Side-chain swaps in a minibinder against FarR

The target is FarR, a transcriptional regulator of a fatty acid efflux pump, from Lactobacillales. Its site is built mostly from helices and presents aromatic and aliphatic side chains among charged ones.

Target sequence: MENSLDLRIQKTYEALINALLELLTEKTLDKLTVNELCEKARIRRPTFYKHFNDKYDFFNFTVKSLQEHYIAKVEEETDDKHPVRYFTTLFQTMLDAIDEYQKVLLPLQIDNTSFFIFETADEQLNQQLEKQLRHFYDMGYQLPTNVDFSLQVLLGAFRQANFWWLKNQKTVSKKNATDEMKKILQWFFGME

Starting binder, 63 residues: MTLAEKIEKIAEENVEYYEWDVKKTKDRKGEVTPEDRAELLAKALRFMGYHLQFLEAYEILKQ

Every structure and binding outcome here comes from prediction rather than experiment. Each design is compared with the parent sequence, the best so far, and only swaps that improve on it are carried forward.

1. Consider K9S. Relative to the parent sequence, predicted affinity is about the same. Lys9, in the binder's first helix, only grazes target Gln109 and Ile110, and serine still grazes Ile110, so there seems to be little to lose.

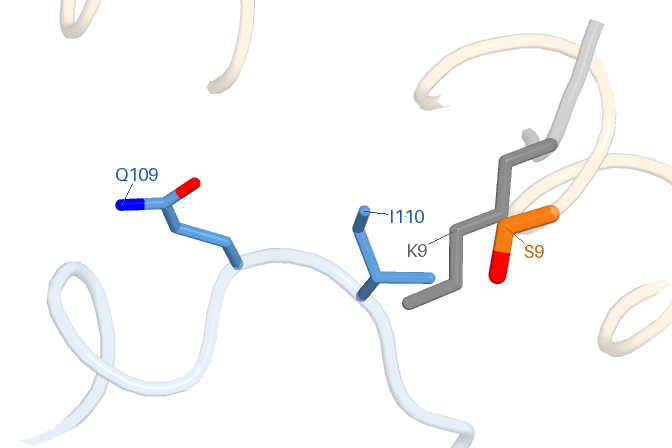
K9S beside target Gln109 and Ile110, with the old side chain gray, the new one orange and target residues blue. Throughout, dashed lines are the polar contacts of just the one model drawn; only those that persist from model to model count as bonds in the text.

2. Assuming the binder acquires N14A/F54M, the complex is expected to be about as stable as before. Alanine keeps the asparagine's contact with target Phe115. In the second helix, methionine retains the phenylalanine's packing against target Ile98, Phe118, Phe163 and Leu166, but loses Tyr101 and Leu106. A long nonpolar chain may be an adequate stand-in, although the swaps could offset each other.

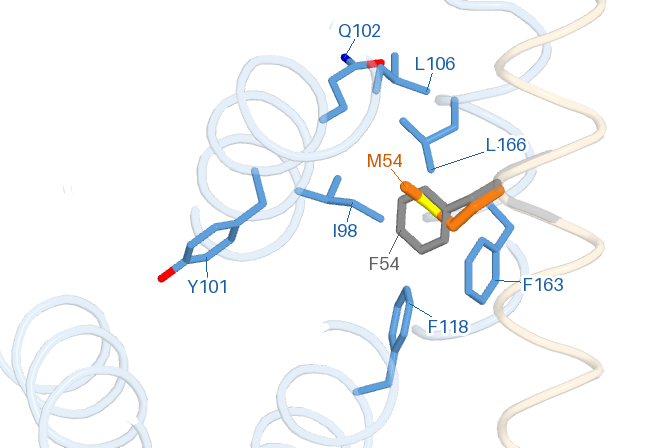
F54M among target Ile98, Tyr101, Leu106, Phe118, Phe163 and Leu166.

3. As a result of H51L/F54G, predicted affinity decreases sharply. The binder cannot be placed reliably, so only the old contacts offer clues. Binder His51 lies against target Ile110, Phe115 and Phe118, and binder Phe54 fills the adjoining hydrophobic patch. Glycine would leave that patch bare and could loosen the helix, a plausible cause that this pairing does not isolate.

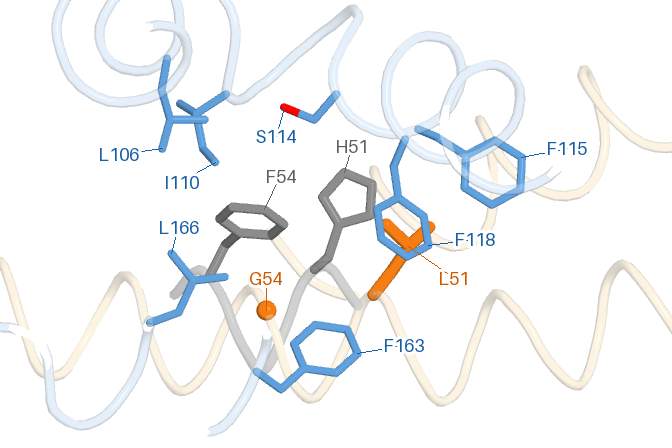
H51L/F54G with target Ile110, Phe115, Phe118, Phe163 and Leu166.

4. The F47A/H51R variant is predicted to be a worse binder than the parent sequence. Its position on FarR is uncertain. In the parent, Phe47 of the second helix covers target Phe115, Phe118, Glu119 and Asp122. Alanine would give up most of that surface, while arginine at 51 would bring a charge to nonpolar neighbors. Either could be costly.

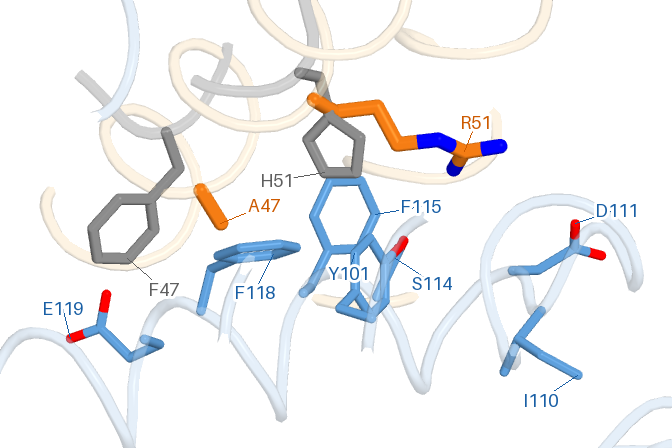
F47A/H51R with target Ile110, Phe115, Phe118 and Glu119.

5. The effect of I10Y/F47V on computed binding is a reduction. No dependable model of the complex emerges. Binder Ile10, in the first helix, only brushes target Ile110, and where a tyrosine would sit is unknown. Valine at 47 is probably too short to replace the ring, and its branching suits helices poorly.

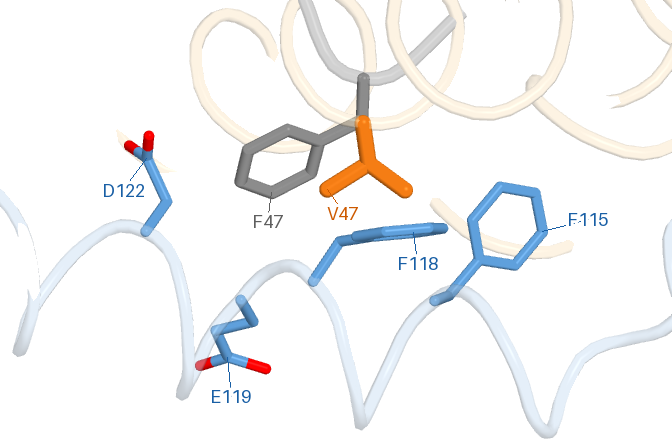
F47V with target Phe115, Phe118, Glu119 and Asp122.

6. Relative to the parent sequence, E13A/Q53E is predicted to favor complex formation. Binder Glu13 sits against target Asp111, acid beside acid; alanine removes that charge and also contacts target Asn112 and Phe115. At binder position 53, glutamate stays against target Phe163 and turns a hydrogen bond with Lys167 into a salt bridge. Both swaps plausibly improve the charge match, and both are carried forward.

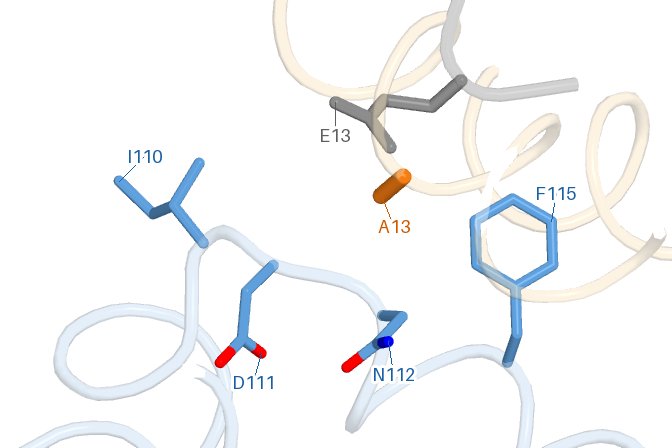
E13A beside target Asp111, Asn112 and Phe115.

7. Consider F47M/E53L. Against the new parent, modelled affinity is lowered. Methionine at 47 reaches the same target residues as phenylalanine, though without a flat aromatic face. Leucine at 53 still rests on target Phe163 but cannot pair with Lys167. The missing salt bridge is the more visible loss, but the ring may matter too.

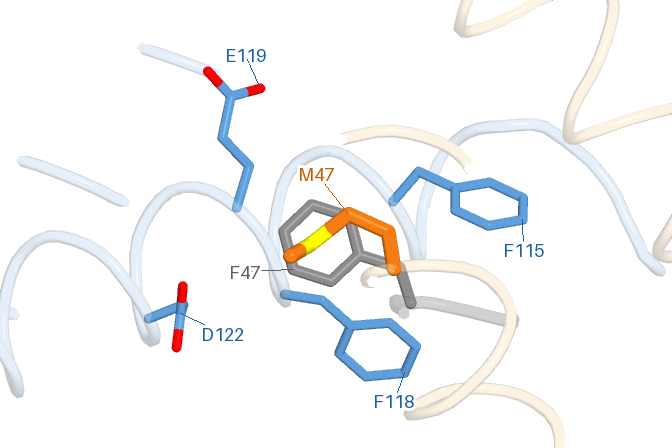
F47M against target Phe115, Phe118, Glu119 and Asp122.

8. Assuming the binder acquires K24R, the complex is predicted to be more stable. Lys24, in the binder's first helix, hardly reaches target Asn60, whereas arginine forms a salt bridge with target Glu119. The charge is unchanged, so the gain probably comes from the reach and geometry of the guanidinium group. The swap joins the parent sequence.

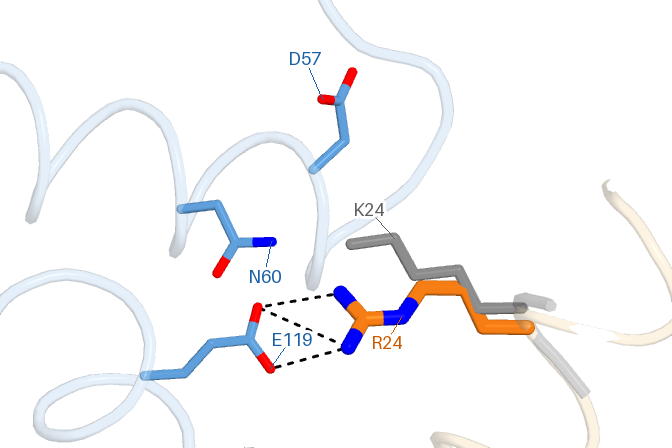
K24R with target Asp57, Asn60 and Glu119.

9. As a result of A13H, computed affinity decreases. Alanine fits against target Asp111 and Phe115, while histidine hydrogen-bonds to target Asn112 and Glu119 and touches Phe115 and Phe116. However, binder Asn14 and Tyr17 both come away from target Phe115, and Tyr17 loses its hydrogen bond to target Glu119. The larger side chain apparently makes its contacts at its neighbors' expense.

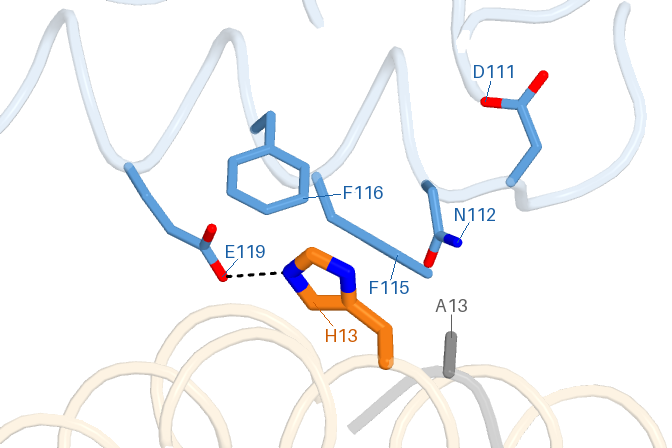
A13H among target Asp111, Asn112, Phe115, Phe116 and Glu119.

10. The D27E/E53Q variant is expected to bind FarR less well than the parent sequence. Neither acid at binder position 27, in the first helix, makes a lasting target contact. Glutamine at 53 stays on target Phe163 but reduces the salt bridge with Lys167 to a hydrogen bond, which is the likelier explanation.

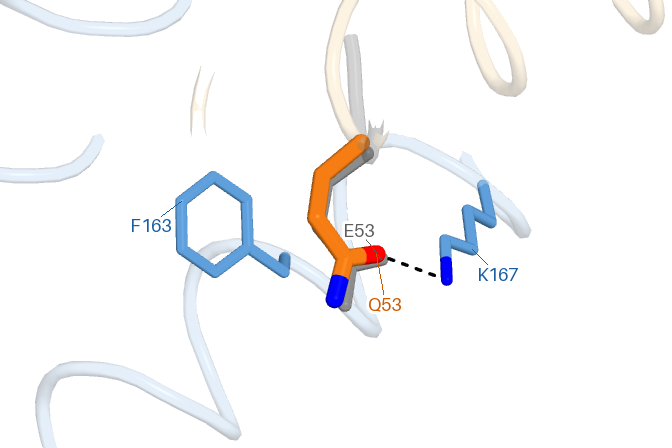
E53Q beside target Phe163 and Lys167.

11. The effect of D27E/H51L on predicted binding is an improvement. Binder His51 hydrogen-bonds to target Ser114 and touches Phe118; leucine trades that bond for broader packing across target Ile110, Ser114, Phe115 and Phe118. Binder Glu27 merely skims target Asn53, and binder Trp20 gains a hydrogen bond to target Asp54. Better nonpolar coverage is a likely reason, though not separately tested, and both swaps are kept. The result also points to glycine as the main liability in design 3.

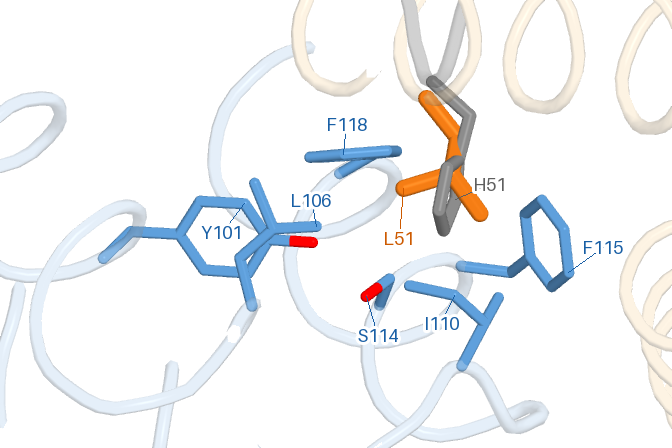
H51L among target Ile110, Ser114, Phe115 and Phe118.

12. Relative to the parent sequence, F54L/L61F is predicted to strongly disfavor complex formation. Leucine at 54 keeps the hydrophobic partners but loses target Gln102. Phenylalanine at 61 stays on target Gln169 and exchanges packing on Lys170 for a backbone hydrogen bond. Binder Glu56 and Ile60 also stop packing against target Lys167. The end of the helix may sit less snugly, but these modest shifts do not fully explain so large a drop.

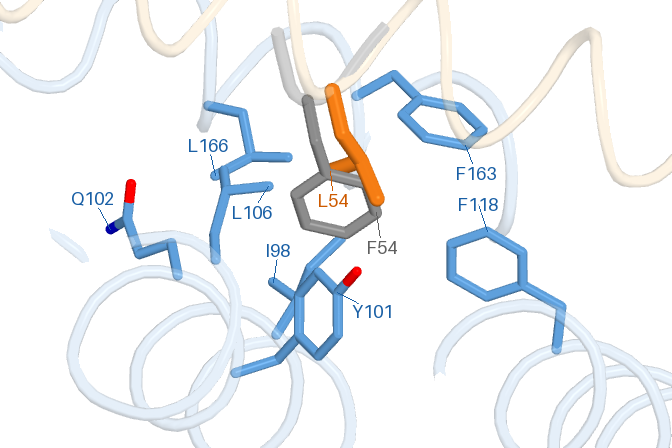
F54L among target Ile98, Tyr101, Gln102, Phe118, Phe163 and Leu166.

13. Consider E16K/E53Y. Compared with the parent sequence, predicted affinity is lowered. In the first helix, lysine at 16 replaces a like-charge approach to target Asp30 with a salt bridge, but drops a hydrogen bond to target Asn112. Tyrosine at 53 forfeits the bridge to target Lys167, while binder Phe54 and Ala57 lose touch with target Phe163 and Lys167, respectively. These losses seem to outweigh the new charge pair.

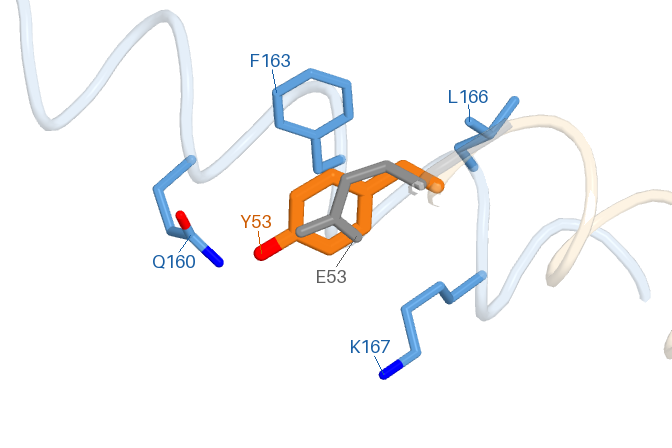
E53Y with target Gln160, Phe163, Leu166 and Lys167.

14. Assuming the binder acquires R46K/L51F, the modelled complex is more stable. Lysine at 46 preserves the salt bridge to target Asp122. Phenylalanine at 51 keeps target Ser114 and Phe118 and reaches Leu106 and Gln109 in place of Ile110 and Phe115. Binder Ile10 and Met48 now settle against target Phe115. Fuller packing around the larger ring may account for the gain, although lysine could contribute. Both swaps pass into the parent sequence.

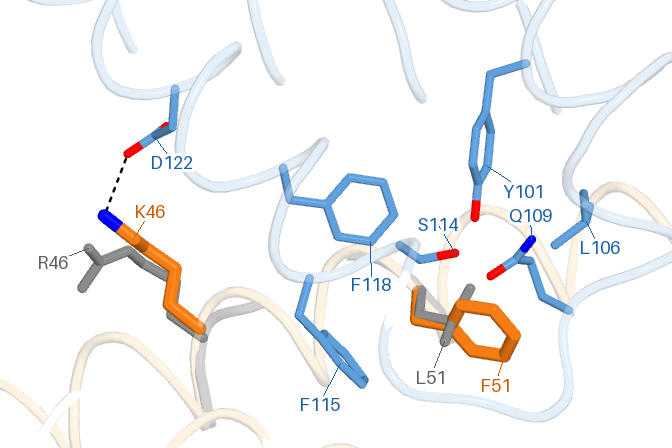
R46K/L51F with target Leu106, Gln109, Ser114, Phe118 and Asp122.

15. As a result of K6H/Y50L, predicted affinity decreases steeply. Binder position 6, in the first helix, makes only glancing contact with either side chain. Binder Tyr50, however, lies against target Phe118 and Phe163 and hydrogen-bonds to Asp122 and Arg159. Leucine retains only packing on Arg159 and Phe163. Binder Phe51 also loses target Leu106 and Gln109, and binder Lys46 nears the like-charged target Arg159. Losing both ring and hydroxyl is the probable cause.

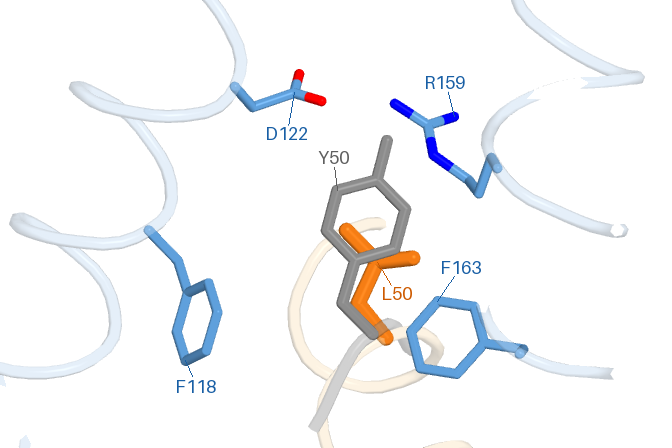
Y50L among target Phe118, Asp122, Arg159 and Phe163.

16. The K46D/Y58L variant is computed to be a far worse binder than the parent sequence. Its bound arrangement is unresolved. Aspartate at 46 would face target Asp122 with a like charge where lysine forms a salt bridge, and leucine at 58 may not reproduce the tyrosine's contact with target Leu106. Repulsion is a reasonable suspect, but the effects cannot be separated.

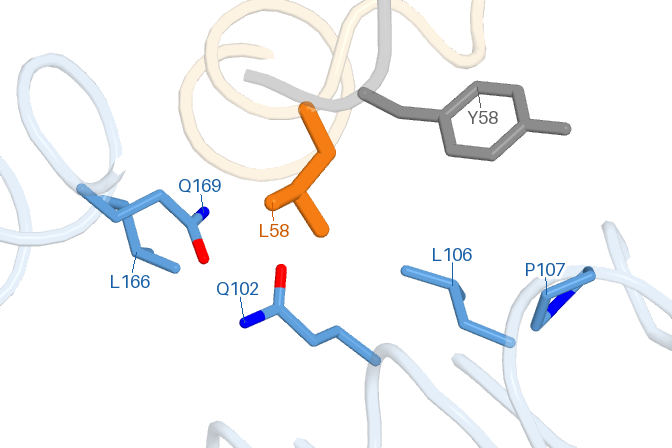
Y58L with target Gln102, Leu106, Pro107 and Leu166.

17. The effect of N14A on predicted binding is a large reduction. Binder Asn14 rests on target Phe115, and the alanine variant cannot be positioned with confidence. The same swap is tolerated alongside F54M in design 2, so its cost appears to depend on the surrounding sequence. The contacts do not show why.

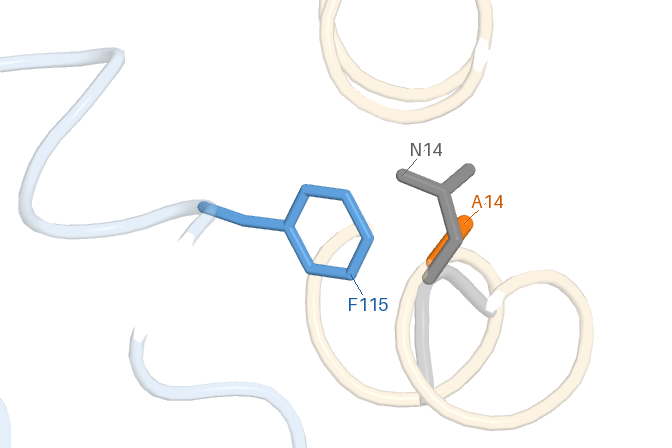
N14A, laid onto the parent's pose, beside target Phe115.

The best overall is design 14, which carries E13A/K24R/D27E/R46K/H51F/Q53E relative to the start. It is predicted to bind far better than the starting binder, with a confidently modelled interface.

Final sequence: MTLAEKIEKIAEANVEYYEWDVKRTKERKGEVTPEDRAELLAKALKFMGYFLEFLEAYEILKQ

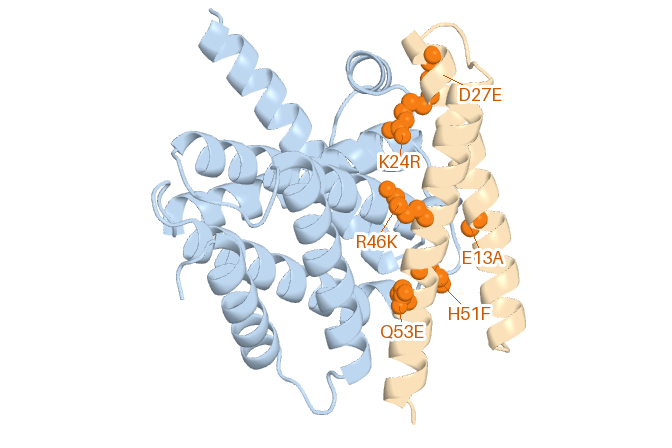
The final complex, with the target pale blue, the binder pale orange and side chains that differ from the start as orange spheres.

The predictions favor an aromatic face on the binder's second helix, with Phe47, Tyr50, Phe51 and Phe54 gathered around target Phe118 and Tyr50 also hydrogen-bonding to target Asp122 and Arg159. Around this core they favor complementary charges: arginine at binder position 24 for target Glu119, lysine or arginine at 46 for target Asp122, and glutamate at 53 for target Lys167. On the first helix, they favor a small Ala13 that leaves Asn14 and Tyr17 room to meet target Phe115.

The swaps most clearly to avoid are histidine at binder position 13 and, in the final sequence, alanine at 14. Paired swaps suggest, less directly, avoiding an acid at 46, loss of the rings at 47 and 50, a neutral residue at 53, and glycine or leucine at 54, where methionine appears tolerable.